Client: Which surface of the target does the binder cover?

Consultant: The target is a bacterial glutaredoxin, and the minibinder lies across a mostly helical patch of aromatic, aliphatic and polar side chains, bordered by a loop tryptophan.

Client: Here is the target: MSVKIYMTNWCPYCRNAKILLNNKGVSYEELNIDELGMTRDDLYDLTGGHTVPQIIINENSIGGFDDLFALHQSGDLDGLLDVSD

And the starting binder: SKLRIPISDELMNKIREVFDEIMDEHEEFFLNLGSSPDPEIKRAFEYFGEEPDSVAALGRIVRRENPKIYRKLARRLIEEDPRLAAFVEDVENN

Structure prediction before any mutation:
């Protein structure tokens, strides 16, 4: 299973996304777009969104924090992360 | 806010670092706060860290929603750098 989060420093939504993933016991790769020299257009080309965070689970773009939180609230996030194993 | 003080890049980074520390210590509070549909809170989360006013906006929301966490934030800011007392005063007066 792979989980990636495109993020920046000093980003409360990015921090909240990481908190949700940490609470599930999931490892993820942090991809700091400023450190990588990525523009917001580069981010859009890779993920379909111009803002951080952008969450990728098993190569599928989930969207941002609101999208991740909605999956958490519906109970669907556990299935995507395969955490019941 | 007649007492606003220009904030250097150095002081802004210190403010951001203290906010990170407080957010780490109070994860559930900030997770729940960030899930709020309130447009004021959404803007504060979205624009946090871009300018002194954006960090002050989140500080004022924290003060309103959880005064105990705010008091720790304010104390840590002043401990980090006494020059941040003026920032804390701006948050509390606006």

What are the comparisons based on?

Consultant: Structures and outcomes alike come from computational predictions of the interface, not measurements. Each substitution is made in, and compared with, the best design so far.

Client: What does F30P do in the binder's second helix?

Consultant: It is predicted to weaken binding greatly. The backbone of Phe30 hydrogen-bonds to target Asn16, whereas the proline variant cannot be placed reliably. Proline may distort the helix that presents this backbone.

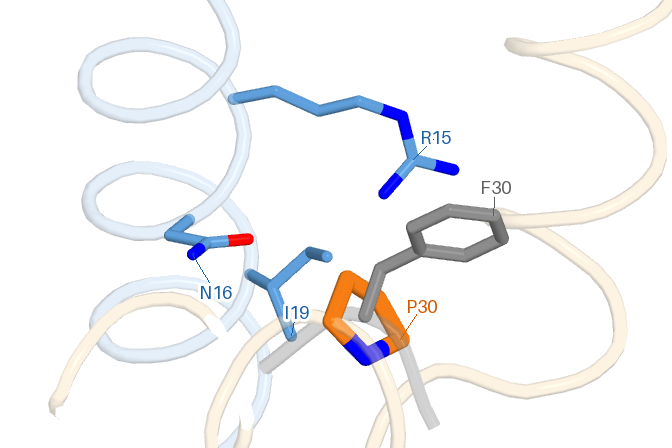
F30P beside target Arg15, Asn16 and Ile19, with the old side chain gray, the new one orange and target residues blue. The close-ups each come from a single predicted structure, whose polar contacts are dashed; some don't hold up in repeat predictions, and the text doesn't count them.

Client: And F48M, in a binder loop?

Consultant: Predicted affinity is much lower. Phe48 rests against target Pro12, and with methionine the binding arrangement becomes uncertain. A flat ring may suit proline better than a flexible chain does.

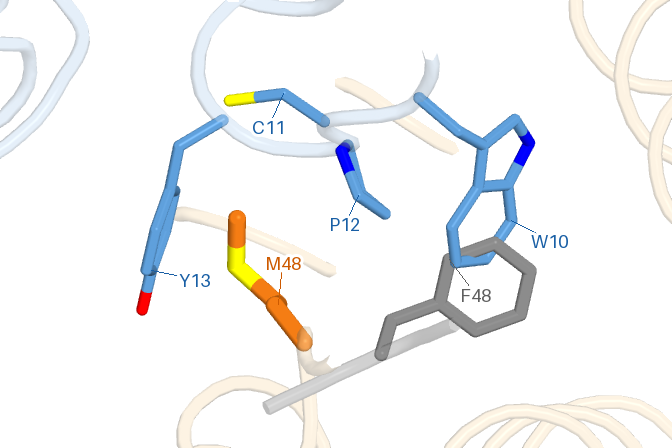
F48M with target Trp10, Cys11, Pro12 and Tyr13.

Client: What about G34M, in the second helix?

Consultant: Predicted binding is weaker. Gly34 only grazes target Tyr13, Asn16 and Phe65. Methionine contacts Pro12, Tyr13 and Asn16 and makes a backbone hydrogen bond to Tyr13, but binder Phe30 loses its bond to Asn16. The added bulk may shift a close-fitting helix.

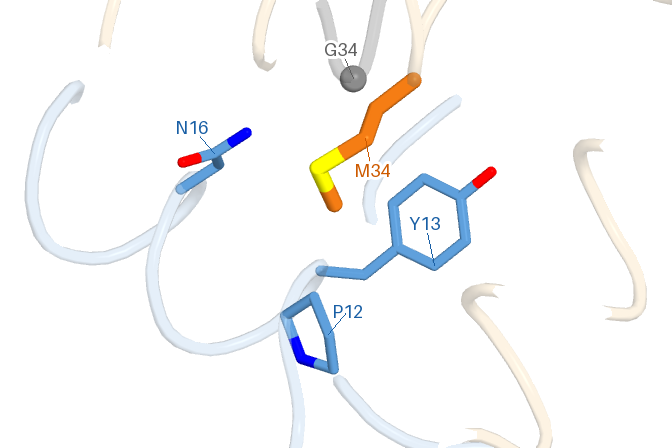
G34M with target Pro12, Tyr13 and Asn16.

Client: How does F45L fare in the third helix?

Consultant: It is predicted to diminish binding sharply. Phe45 lies against target Pro12 and Tyr13, and leucine yields no dependable model of the complex. Hydrophobicity alone seems insufficient against those rings.

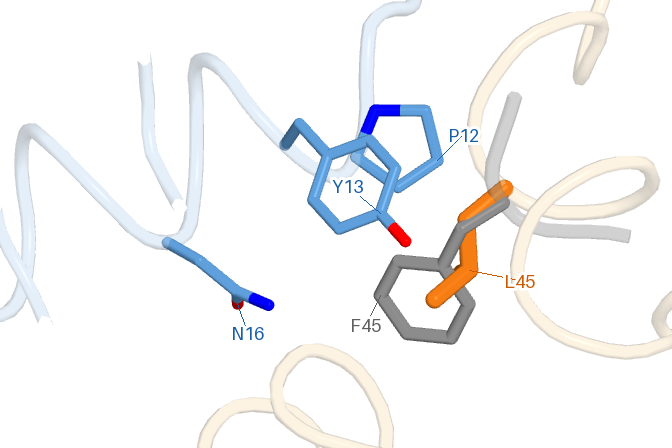
F45L with target Pro12, Tyr13 and Asn16.

Client: What happens with L31E, in the second helix?

Consultant: Predicted binding is far weaker. Leu31 touches target Asn16, Leu20 and Phe65, while glutamate leaves the binder's placement unresolved. Burying a charge on this largely nonpolar patch is probably costly.

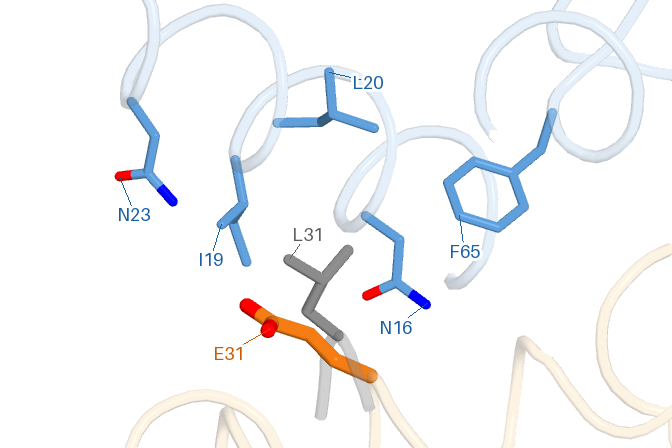
L31E with target Asn16, Ile19, Leu20, Asn23 and Phe65.

Client: And E46D, in the third helix?

Consultant: Predicted affinity is lower. Aspartate keeps the charge on a shorter chain, but both residues merely brush target Tyr13, so the contacts do not explain the loss.

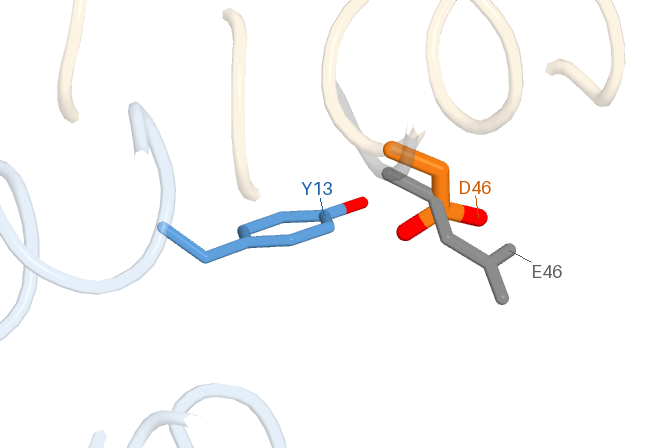
E46D with target Tyr13.

Client: What does F30Y do?

Consultant: This substitution is predicted to weaken binding. The backbone hydrogen bond to target Asn16 survives, leaving the cost of the added hydroxyl unexplained.

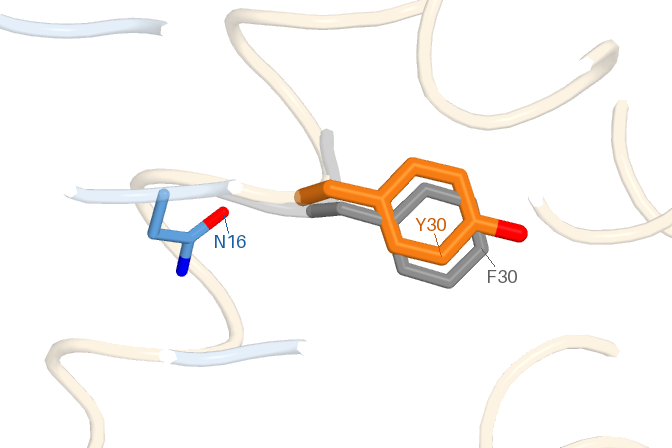
F30Y with target Asn16.

Client: How about F45D?

Consultant: Predicted binding is weaker. Aspartate still touches target Tyr13, but loses Pro12 and sits near Asp66, which probably repels it. Elsewhere, binder Phe19 gains contact with target Trp10, Asp20 hydrogen-bonds to that tryptophan, and Phe48 reaches target Tyr13. Binder Glu17 and Leu31 lose target Trp10 and Leu20, respectively. The rearrangement apparently cannot replace the ring.

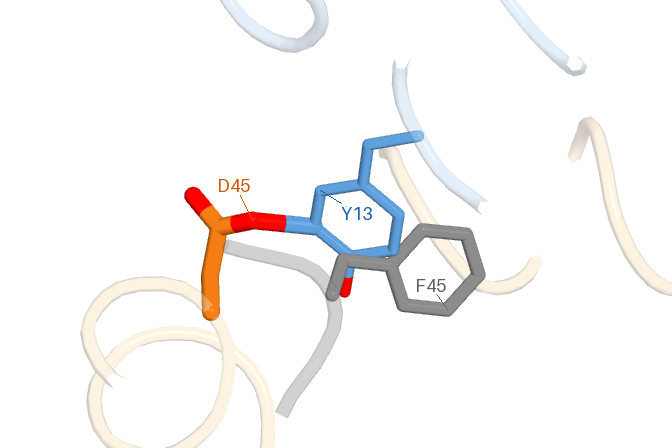
F45D with target Tyr13, the old binder laid onto the new pose.

Client: And S35L, in the second helix?

Consultant: It is predicted to strengthen binding, making this the best design so far. Serine touches target Phe69, while leucine spans Phe65 and Phe69, although binder Leu31 loses contact with target Leu20. A nonpolar side chain plausibly suits these aromatic rings better than a hydroxyl.

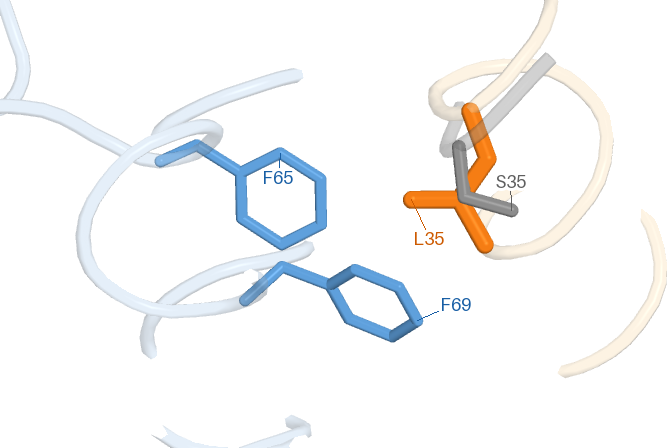
S35L with target Phe65 and Phe69.

Client: What does M23D do in the first helix?

Consultant: Predicted affinity is far lower than for the Leu35 design. Met23 contacts target Pro12 and Arg15. Aspartate forms a salt bridge with Arg15 but gives up Pro12. The new charge pair may not repay the cost of losing nonpolar contact and stripping water from a carboxylate.

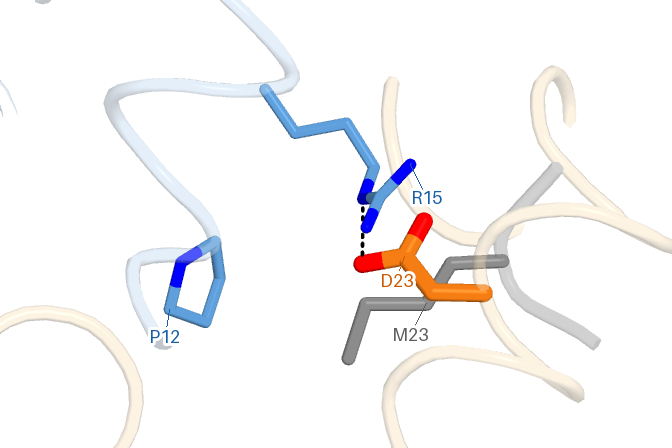
M23D with target Pro12 and Arg15.

Client: And next to it, D24L?

Consultant: It is predicted to diminish binding greatly. Asp24 makes a salt bridge with target Arg15, which leucine hardly reaches. Here the charge pairing appears to matter.

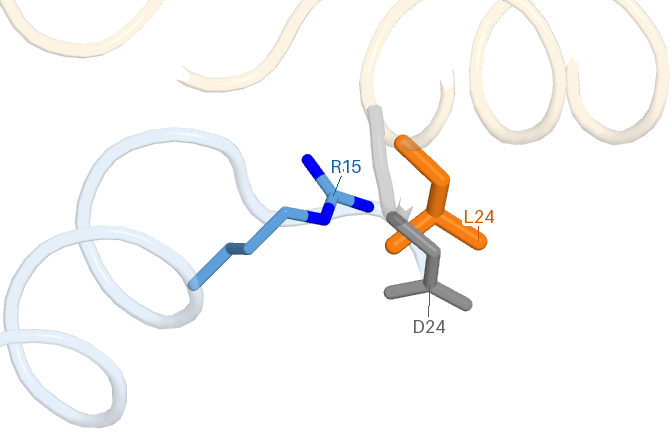
D24L with target Arg15.

Client: How does the G34N trial turn out?

Consultant: Predicted binding is much weaker. Unlike glycine, asparagine presses against target Tyr13 and Asn16, and it hydrogen-bonds to the latter. As with methionine, extra contact accompanies a poorer result, suggesting little room for a side chain.

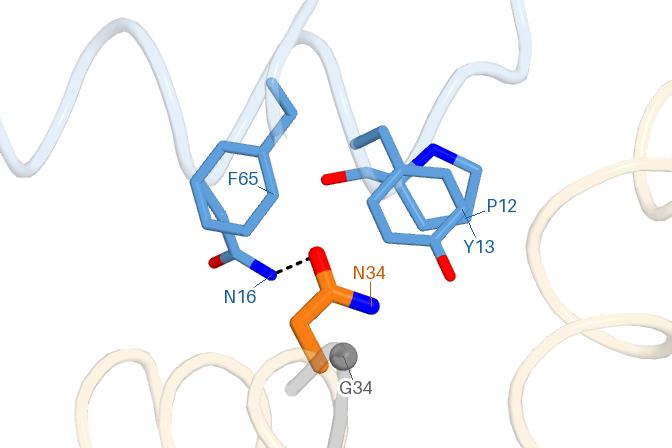
G34N with target Pro12, Tyr13, Asn16 and Phe65.

Client: What about F48V?

Consultant: Predicted affinity is lower. In the best design so far, Phe48 meets target Trp10 and Pro12. Valine keeps both partners, but its small, branched side chain probably covers their rings less well.

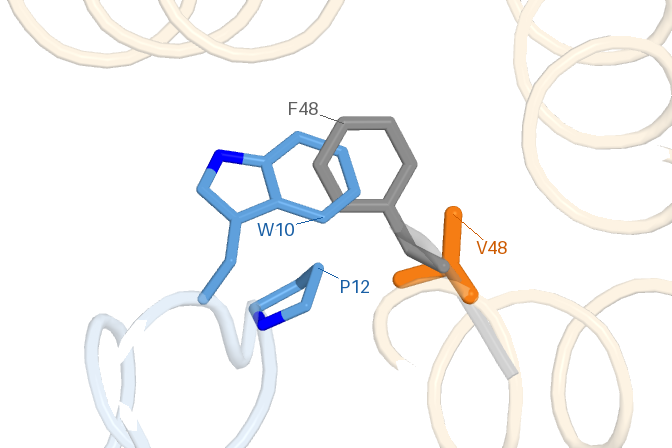
F48V with target Trp10 and Pro12.

Client: And L35A?

Consultant: Predicted binding is about the same, and Leu35 stays. Alanine retains target Phe69 but loses Phe65. Leucine's advantage over serine may therefore owe more to replacing a polar group than to reaching Phe65.

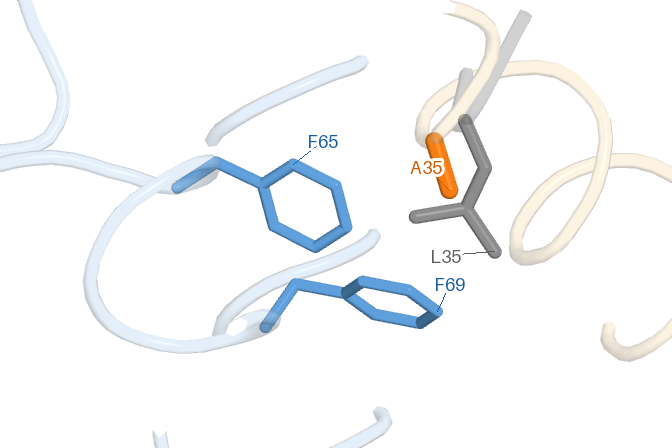
L35A with target Phe65 and Phe69.

Client: What does L31F do?

Consultant: It is predicted to boost binding greatly, and is carried forward with Leu35. Phenylalanine keeps leucine's contacts with target Asn16 and Phe65, adds Ile19 and Phe69, and makes a backbone hydrogen bond to Asn16. Binder Phe30 loses its own bond to that asparagine, and binder Met23 loses target Pro12. The larger ring seems to fill the hydrophobic patch well enough to outweigh both losses.

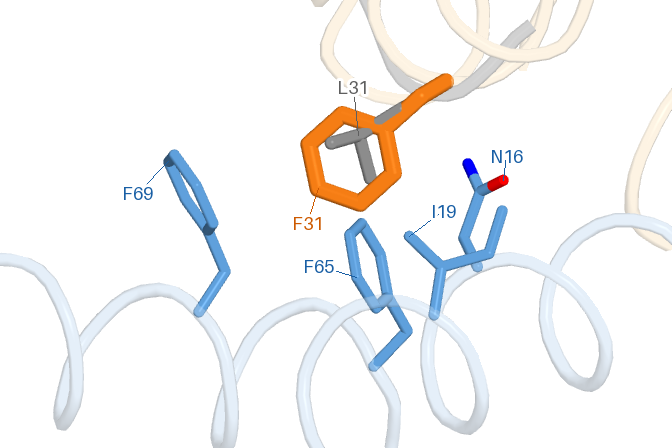
L31F with target Asn16, Ile19, Phe65 and Phe69.

Client: How about E46R?

Consultant: Predicted affinity is higher, so Arg46 joins the best design so far. Glu46 touches target Thr51 in the preceding design. Arginine keeps that contact, lies against Tyr13 and hydrogen-bonds to the Val52 backbone, probably helped by its length and donor groups. Binder Gly49 also gains a backbone-to-backbone hydrogen bond with target Trp10, while binder Lys42 loses its salt bridge to target Asp66.

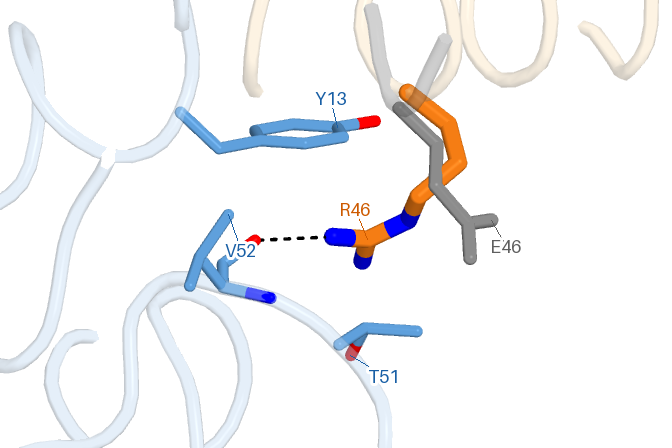
E46R with target Tyr13, Thr51 and Val52.

Client: And D20R, in the first helix?

Consultant: It is predicted to weaken binding. Asp20 touches target Trp10 and forms a salt bridge with Arg15. Arginine finds no lasting contact, perhaps because Arg15 repels it. Binder Arg46 also loses target Tyr13 and Val52, and binder Gly49 loses its bond to Trp10.

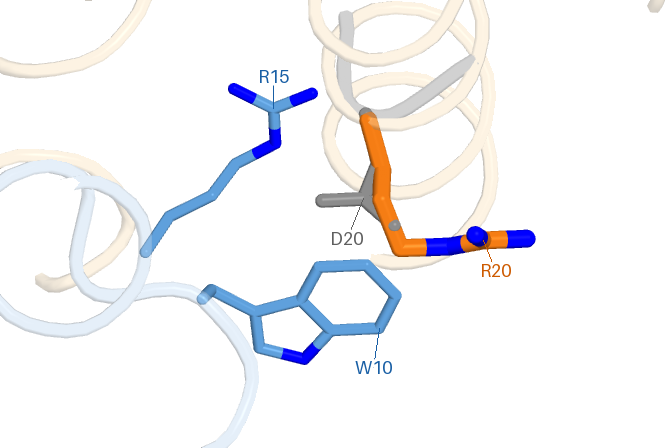
D20R with target Trp10 and Arg15.

Client: What happens with E27L, in the second helix?

Consultant: Predicted affinity is essentially unchanged, and Glu27 stays. Either side chain rests on target Ile19, suggesting that this contact does not need a charge.

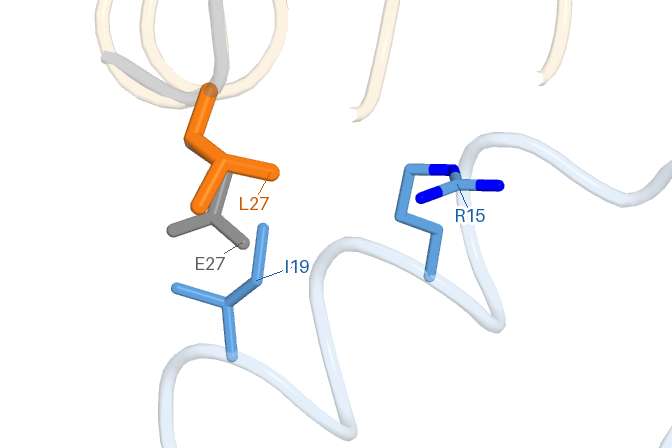
E27L with target Arg15 and Ile19.

Client: Which design is best overall?

Consultant: The one carrying L31F/S35L/E46R, with a confidently modelled interface and far stronger predicted binding than the start. Its sequence is: SKLRIPISDELMNKIREVFDEIMDEHEEFFFNLGLSPDPEIKRAFRYFGEEPDSVAALGRIVRRENPKIYRKLARRLIEEDPRLAAFVEDVENN

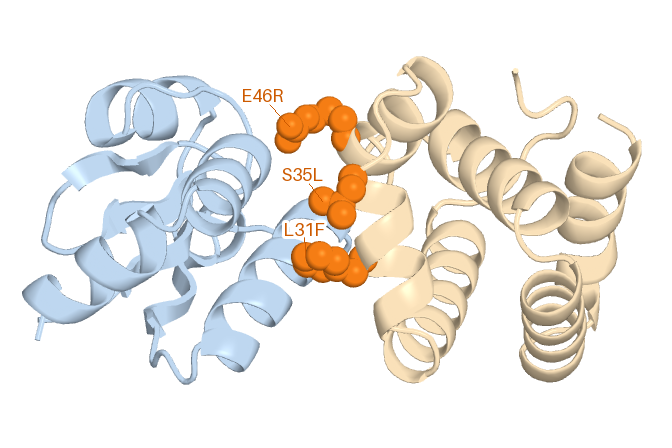
The final complex, with the target pale blue, the binder pale orange and the L31F/S35L/E46R side chains as orange spheres.

Client: So what does this target want from a binder?

Consultant: The predictions favor aromatic rings on its nonpolar surfaces: binder Phe31 against target Ile19, Leu20, Phe65 and Phe69, binder Phe45 against Pro12 and Tyr13, and binder Phe48 against Trp10 and Pro12. At binder position 35, leucine and alanine serve similarly, while position 27 accepts glutamate or leucine.

Around that core, they favor binder Asp20 and Asp24 pairing with target Arg15, binder Met23 lying alongside that arginine, and binder Arg46 reaching the backbone of target Val52. They also favor keeping binder Gly34 and Phe30.

The changes they disfavor in the binder are added bulk at 34, proline or tyrosine at 30, acidic residues at 23, 31 or 45, and loss of the rings at 45 and 48 or the negative charges at 20 and 24. An extra hydrogen bond or salt bridge does not by itself raise predicted affinity, so each is best judged alongside the packing it may disturb.